# Minibinder variants against a Gracilibacillus competence protein

Target sequence: MYRITKKTLAITPYYDLHFQSKVVETEKEVLSTDAPLQIIQENCLHYGASYEGRKQSVRHHLPFFQKTPIPIHPAHNIYCFPTKSPRSYDCYWLFYAHIYKINAGDYDSSVIHFTNGLQLILAESFHSLQNQYDRTSICKVVFQSLE

Starting binder: SRSVAERLGEDELADIAARVADAELGVPAERKDPDRVRRFFREEFPDVLDEVVRRVREADDEPDGGLSWEVVRELIPAIGAALREARDRGIDLQ

Predicted starting complex, target first:
């Protein structure tokens, strides 16, 4: 099972017979036999509460009922958001602290610019991803105040 | 004439195939030609396309309206095999 740390930038689906995720870190990529949502769920448990419990906690404080941002480890500033429905075959999980900016790309796509200079191109609109980024910033403010 | 579900199934298959080619064959996903992929599966692997269309029809009854990870994972072996055959025959899908 992949362990989410401060080095984790993105968890991306990987369409292979053995590996189901490619995790982008600051210095390397890691292949995992677990699907992206499975990685999120296990790491939620590892850091002290289930994925469903964290999702409910965010929805208790904030009206983010779809594509809900997840505070994985607030004490270590680890917050992430899904790019679309978490059940979708092409859902990515992006880590808020590592995103420098989001730009619109070609054909209703987006370019994610990470603080380490890496880029990720997604077939999701700029407005959708910017909204998710902004929602996660609000989630971080709320959950920092609860620590 | 082709139904909406058949067109959507071809589109989904083209997207999934590009992603499988990236992961399994190292073919960059950004170098897509979805028309070539649709034609290849329509002409050479209609059984794979028919299964994708069937799954799209089943998903159309769902609130999310899209294919789940579980469904796509079941399709990967057949799609991967078709892509390897295209490569071995020198068929350009990009």
């Amino acid at each position: 099972m992949y362990r989410i740390t401060k080095k984790t930038l993105a968890i991306t689906p990987y369409y292979d017979l053995h590996f189901q995720s490619k995790v982008v870190e600051t210095e390397k990529e890691v292949l995992s036999t677990d699907a992206p949502l499975q990685i999120i769920q296990e790491n939620c448990l590892h850091y002290g509460a289930s994925y469903e419990g964290r999702k409910q906690s965010v929805r208790h404080h904030l009206p983010f009922f779809q594509k809900t941002p997840i505070p994985i480890h607030p004490a270590h500033n680890i917050y992430c958001f899904p790019t679309k429905s978490p059940r979708s075959y092409d859902c990515y999980w992006l880590f808020y602290a590592h995103i420098y900016k989001i730009n619109a790309g070609d054909y209703d796509s987006s370019v994610i610019h990470f603080t380490n200079g890496l880029q990720l191109i997604l077939a999701e609109s700029f407005h959708s991803l910017q909204n998710q980024y902004d929602r996660t910033s609000i989630c971080k403010v709320v959950f920092q105040s609860l620590e | 004439s082709r139904s909406v579900a058949e067109r959507l199934g071809e589109d989904e298959l083209a997207d999934i195939a590009a992603r499988v080619a990236d992961a399994e064959l190292g073919v960059p996903a950004e170098r897509k030609d979805p028309d070539r992929v649709r034609r290849f599966f329509r002409e050479e692997f209609p059984d794979v396309l028919d299964e994708v269309v069937r799954r799209v029809r089943e998903a159309d009854d769902e609130p999310d309206g899209g294919l789940s990870w579980e469904v796509v994972r079941e399709l990967i072996p057949a799609i991967g095999a078709a892509l390897r055959e295209a490569r071995d025959r020198g068929i350009d899908l990009q």

All structures and effects on binding described here are computed, not measured.

## 1. Lysine in place of Pro77

The binder's Pro77, in helix 4, rests against target Leu17. The lysine variant is predicted to engage the target far less strongly than the starting design, the current lead. It cannot be placed reliably, perhaps because a long, charged side chain suits leucine poorly.

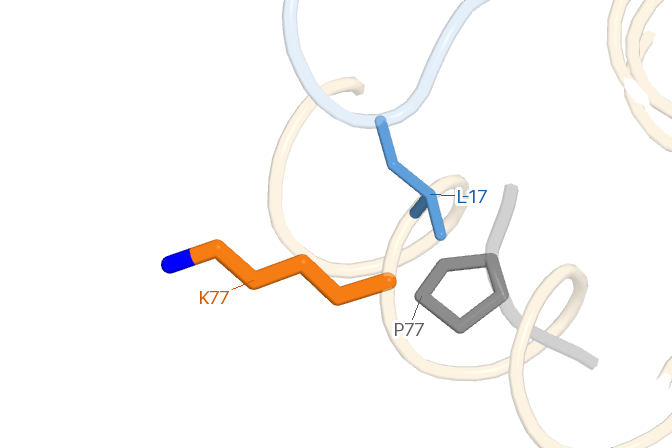
Lysine in place of Pro77 near target Leu17, with the old side chain gray, the new one orange and target residues blue. Here and below, any dashes link polar atoms that lie close in one sampled model; the text counts only contacts that most of the models share.

## 2. Glutamate in place of Val20

The binder's Val20, in helix 1, grazes target Tyr15. This candidate is predicted to be strongly affinity-lowering. Its position on the target is uncertain; a carboxylate may be costly in a partly sheltered spot.

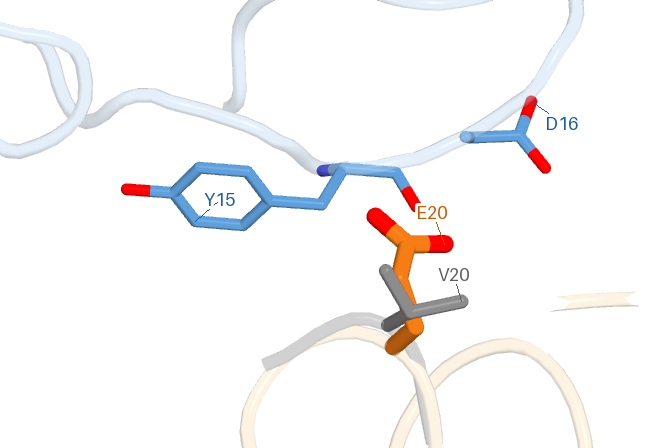
Glutamate in place of Val20, overlaid on the earlier pose, with target Tyr15 and Asp16.

## 3. Tyrosine in place of Val72

The binder's Val72, in helix 4, meets target Tyr89. Bearing tyrosine, the binder is expected to engage far less tightly than the current lead. No dependable arrangement emerges, suggesting too little room for a ring.

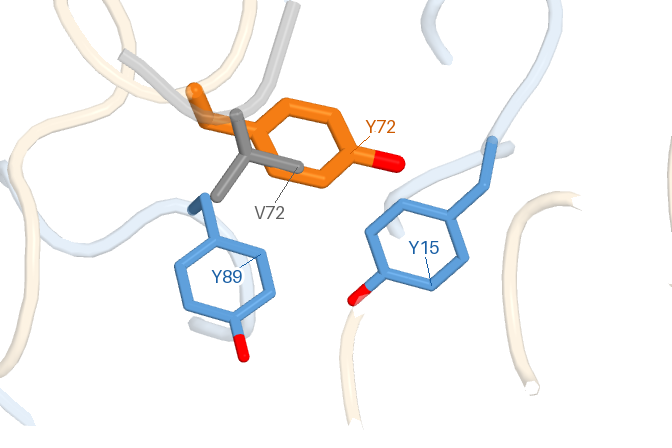
Tyrosine in place of Val72, with target Tyr15 and Tyr89.

## 4. Phenylalanine in place of Trp69

The binder's Trp69, in helix 4, contacts target Tyr15, Gln20, Ala35 and Tyr89, hydrogen-bonds to Gln20, and bonds backbone to backbone with Arg87. With phenylalanine, predicted binding goes up, and this candidate becomes the current lead.

The ring gives up Tyr15 and the Gln20 hydrogen bond, keeps the other contacts, and reaches target Pro13 and Pro36. Binder Val72 gains target Tyr15 and binder Asp64 gains target Ser85, while binder Ala23 loses its backbone bond to target Tyr14. A smaller, wholly nonpolar side chain probably seats more easily here.

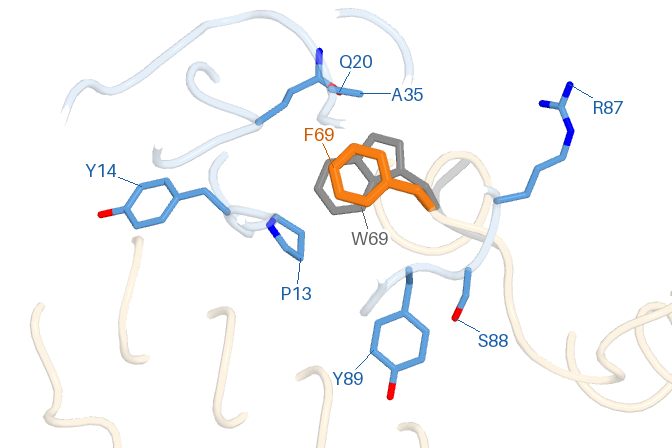
Phenylalanine in place of Trp69, with target Pro13, Tyr14, Gln20, Ala35, Arg87, Ser88 and Tyr89.

## 5. Alanine in place of Arg19

The binder's Arg19, in helix 1, lies along target Tyr15 and hydrogen-bonds to it. Predicted affinity after the swap stands far below that of the current lead. The binder finds no reliable placement, plausibly because a methyl group replaces neither arginine's reach nor its polar tip.

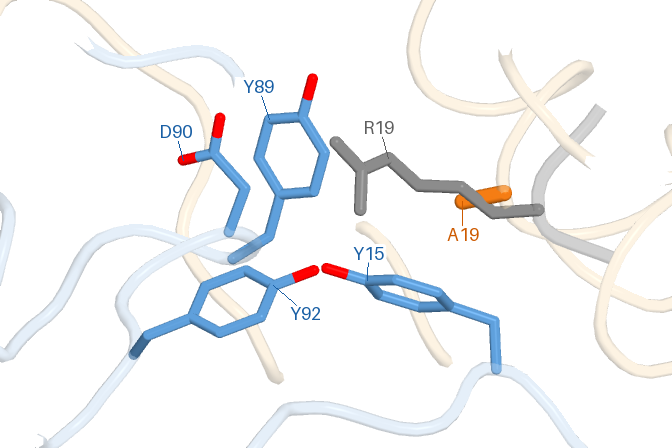
Alanine in place of Arg19, with target Tyr15, Tyr89, Asp90 and Tyr92.

## 6. Histidine in place of Ala23

The binder's Ala23, in helix 1, nestles against target Tyr14, Tyr15 and Asp16. As a result of the swap, much predicted affinity is lost.

Histidine keeps these neighbors and hydrogen-bonds to Tyr14, and binder Arg19 gains a salt bridge to target Asp90, but binder Val72 leaves target Tyr15. The contacts hardly explain so large a drop; the ring may crowd a close fit.

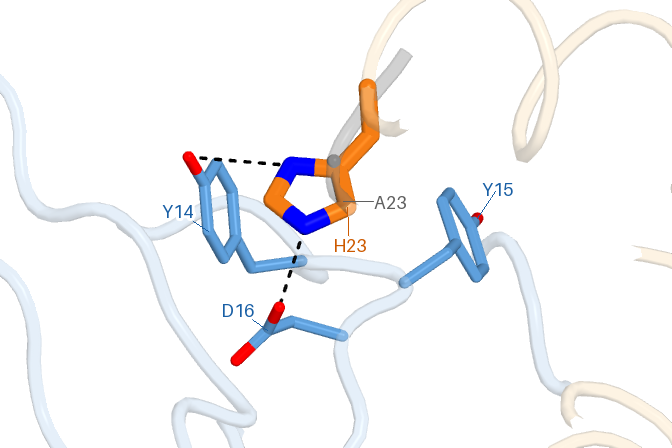
Histidine in place of Ala23, with target Tyr14, Tyr15 and Asp16.

## 7. Threonine in place of Arg19

This swap also replaces the binder arginine that leans on and hydrogen-bonds to target Tyr15. The variant is predicted to engage far less strongly than the current lead. No trustworthy complex results, so a short polar side chain apparently serves no better than alanine.

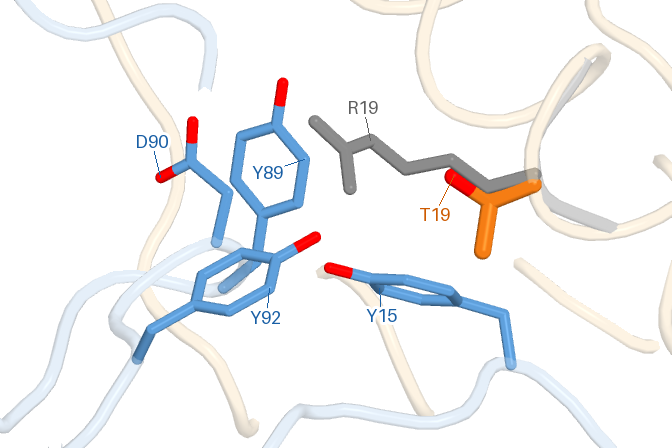
Threonine in place of Arg19, overlaid on the earlier pose, with target Tyr15, Tyr89, Asp90 and Tyr92.

## 8. Tryptophan in place of Ile16

The binder's Ile16, in helix 1, sits against target Tyr89. The candidate is computed to be sharply affinity-lowering. Its docking is uncertain, and the bulky indole may take space that Tyr89 needs.

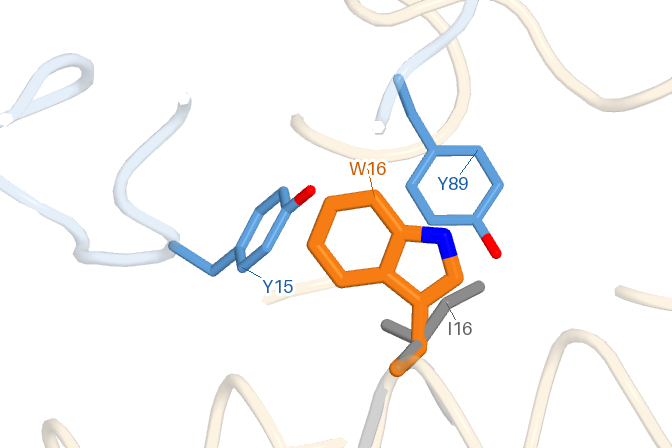
Tryptophan in place of Ile16, with target Tyr15 and Tyr89.

## 9. Leucine in place of Ser68

The binder's Ser68, in a loop, brushes target Arg87, Ser88 and Tyr89. The binder bearing leucine is predicted to engage far less tightly than the current lead. It has no convincing placement; leucine might disturb the backbone bonds that its neighbors make to this target loop.

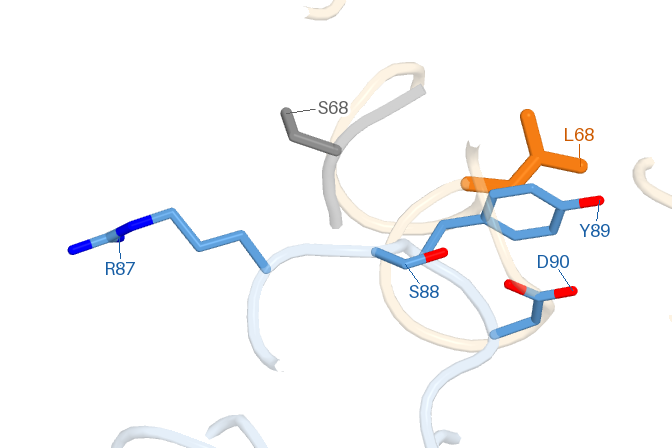
Leucine in place of Ser68, overlaid on the earlier pose, with target Arg87, Ser88, Tyr89 and Asp90.

## 10. Serine in place of Glu12

The binder's Glu12, in helix 1, hydrogen-bonds to target Tyr89. With serine, modelled binding goes up, and this candidate becomes the current lead, carrying Phe69 forward.

Serine makes no lasting target contact. Binder Ala23 regains its backbone bond to target Tyr14, and binder Asp64 trades target Ser85 for a salt bridge with Arg87. The benefit seems indirect, perhaps from removing negative charge near target Asp90.

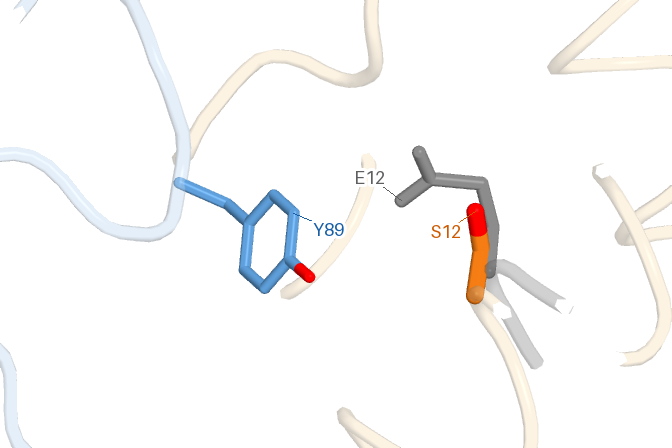
Serine in place of Glu12, with target Tyr89.

## 11. Leucine in place of Phe69

The binder's Phe69 contacts target Pro13, Gln20, Ala35, Pro36 and Tyr89, and its backbone bonds to Arg87. Predicted affinity after the swap stands about level with that of the current lead, which is retained.

Leucine keeps only Tyr89 and the Arg87 bond. Binder Arg73 gains a bond to the backbone of target Phe19, while binder Ala23 loses its bond to target Tyr14. An aromatic ring therefore appears dispensable here.

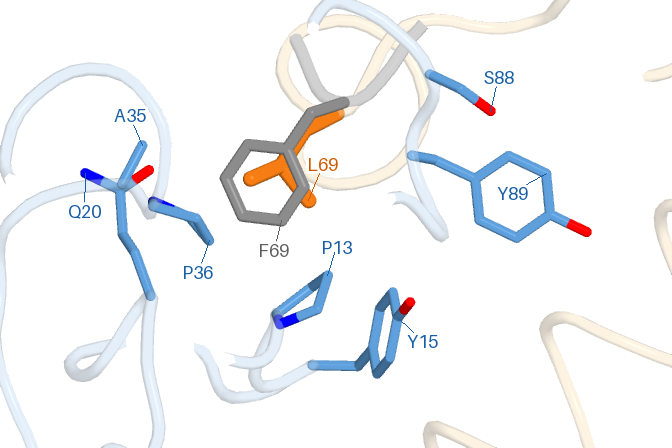
Leucine in place of Phe69, with target Pro13, Tyr15, Gln20, Ala35, Pro36, Ser88 and Tyr89.

## 12. Phenylalanine in place of Ile76

The binder's Ile76, in helix 4, touches target Tyr15, Asp16 and Leu17. The swap brings a large predicted loss of affinity.

Phenylalanine keeps Tyr15 and Asp16 but misses Leu17. Binder Val72 parts from target Tyr15, and binder Arg19 loses a hydrogen bond to target Tyr92. The rigid ring probably disrupts the fit around Tyr15.

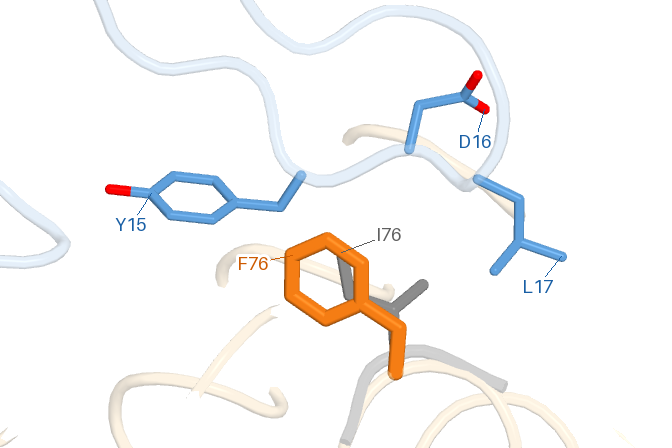
Phenylalanine in place of Ile76, with target Tyr15, Asp16 and Leu17.

## 13. Asparagine in place of Arg73

The binder's Arg73, in helix 4, hydrogen-bonds to the backbone of target Asp16 and Leu17, and both contacts and bonds to Gln20. The variant is predicted to engage about as strongly as the current lead, so arginine stays.

Asparagine loses the backbone bonds but keeps Gln20 and adds Tyr15. Binder Phe69 shifts from target Pro13 and Gln20 to Leu37 and Arg87. Such gains and losses may roughly cancel.

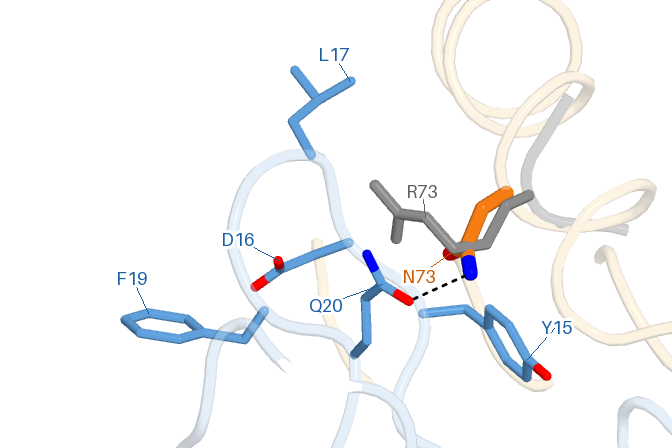
Asparagine in place of Arg73, with target Tyr15, Asp16, Leu17, Phe19 and Gln20.

## 14. Leucine in place of Ser68

This swap now enters the binder carrying Ser12, where Ser68 still skims target Arg87, Ser88 and Tyr89. The candidate is predicted to be strongly affinity-lowering. Placement is again unreliable, consistent with a loop that has little room for bulk.

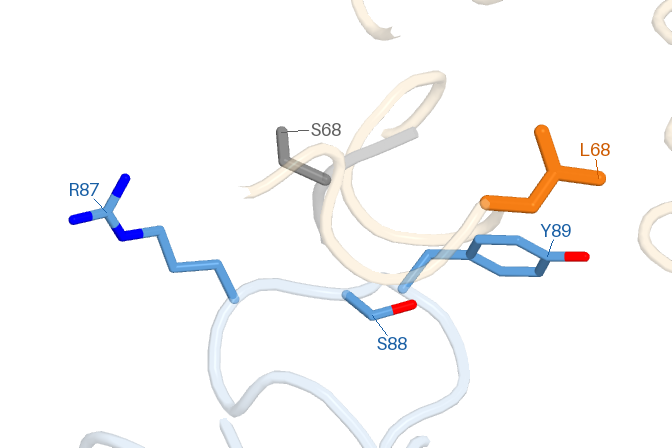
Leucine in place of Ser68, overlaid on the earlier pose, with target Arg87, Ser88 and Tyr89.

## 15. Proline in place of Arg19

In the current lead, binder Arg19 rests on target Tyr15 and hydrogen-bonds to Tyr92. With proline, the binder is expected to engage far less tightly.

Proline still touches Tyr15, but the Tyr92 bond goes. Despite some new contacts, binder Asp15, Ala23 and Asp64 lose their bonds to target Tyr89, Tyr14 and Arg87, respectively. Like alanine and threonine, proline lacks arginine's length and charge, a plausible shared cause; it may also distort the helix.

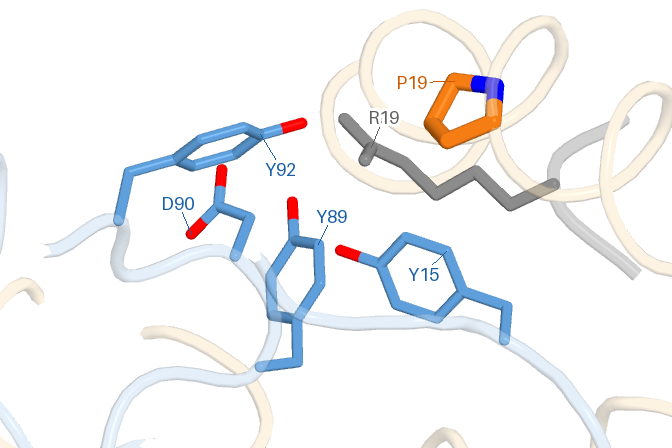
Proline in place of Arg19, with target Tyr15, Tyr89, Asp90 and Tyr92.

## 16. Glutamine in place of Glu24

The binder's Glu24, in helix 1, lies near the similarly charged target Asp16. With glutamine, predicted binding goes up, and this candidate becomes the current lead, keeping Ser12 and Phe69.

Glutamine settles against Asp16 and hydrogen-bonds to the backbone of target Tyr15, though binder Ile76 loses target Leu17. The neutral amide likely relieves repulsion while supplying a hydrogen-bond donor.

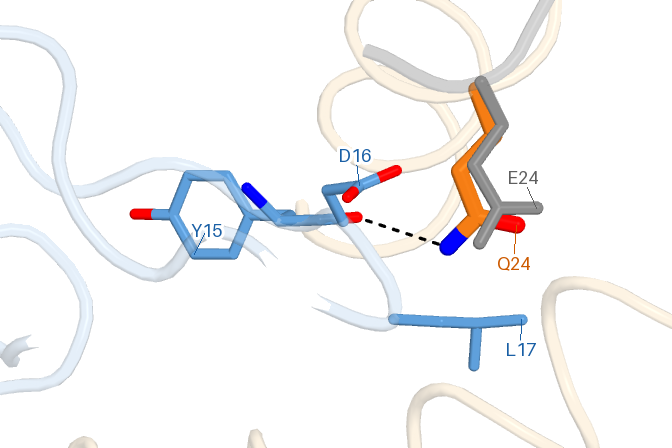
Glutamine in place of Glu24, with target Tyr15, Asp16 and Leu17.

## 17. Isoleucine in place of Val20

The binder's Val20 makes only glancing contact with target Tyr15. Computed affinity after the swap stands roughly level with that of the current lead, which is kept. Isoleucine touches Tyr15 just as lightly. Given the glutamate result, nonpolar character seems to matter more than exact size.

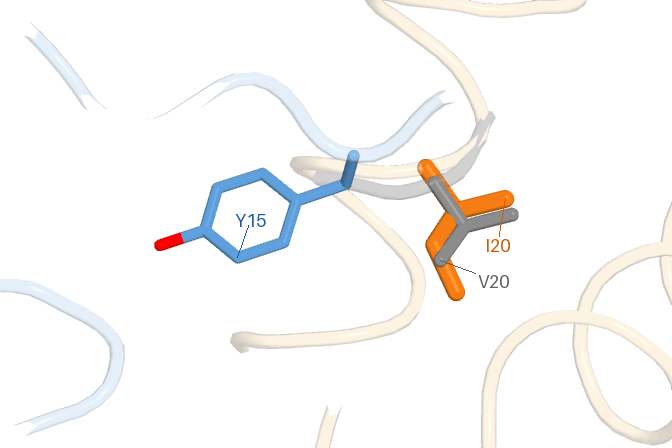
Isoleucine in place of Val20, with target Tyr15.

## 18. Proline in place of Ala23

The binder's Ala23 fits against target Tyr14, Tyr15 and Asp16, and its backbone bonds to Tyr14. As a result of the swap, predicted affinity is lost, and the current lead stands.

Proline holds no stable target contact. Binder Ala21 gains a backbone bond to target Tyr15, but binder Gln24 loses target Tyr15 and Asp16, and binder Phe69 loses target Tyr89. As with histidine, a ring appears to spoil the close fit that alanine allows.

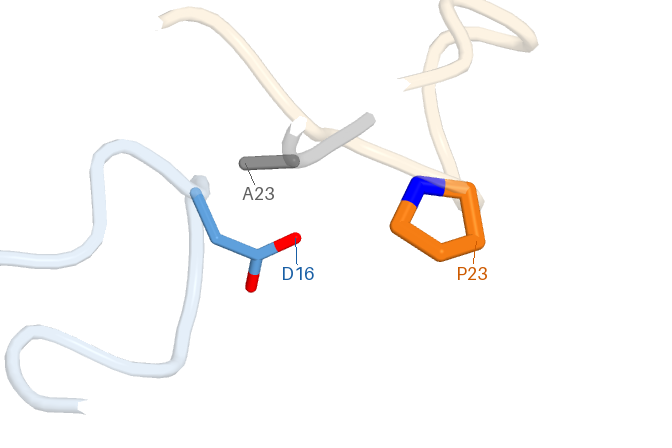
Proline in place of Ala23, with the old binder overlaid on the new pose and target Asp16 drawn.

## The final design

Candidate 16 is the best overall, combining Ser12, Gln24 and Phe69. It is predicted to bind far better than the starting design, with a confidently modelled interface.

Final binder: SRSVAERLGEDSLADIAARVADAQLGVPAERKDPDRVRRFFREEFPDVLDEVVRRVREADDEPDGGLSFEVVRELIPAIGAALREARDRGIDLQ

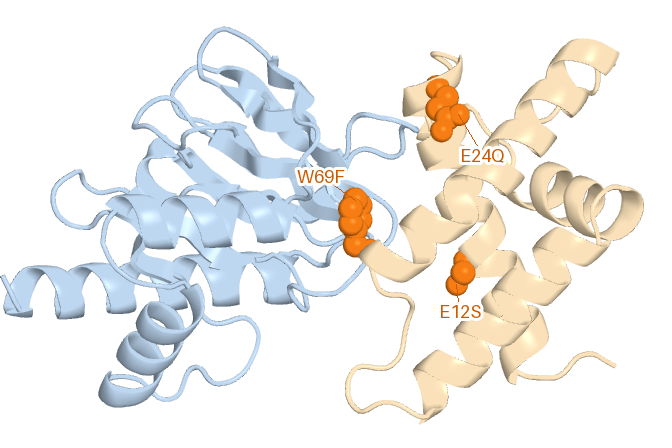
The final complex, with the target pale blue, the binder pale orange and the side chains changed from the start as orange spheres.

## What the target wants from a binder

The predictions favor a close fit of binder helices 1 and 4 around target Tyr15, Leu17 and Tyr89. Compact nonpolar residues suit binder positions 16, 20, 72, 76 and 77, and alanine suits 23. Arginine is preferred at 19, over Tyr15. Binder position 69 takes phenylalanine or leucine, and 73 takes arginine or asparagine beside target Gln20. Binder Leu67 and Phe69 bond backbone to backbone with target Tyr89 and Arg87, with a small serine favored between them.

On the binder, the predictions also favor serine over glutamate at 12, and glutamine over glutamate at 24, next to target Asp16. They argue against aromatic rings at 16, 23, 72 and 76, leucine at 68, glutamate at 20, lysine at 77, proline at 23, and short side chains at 19.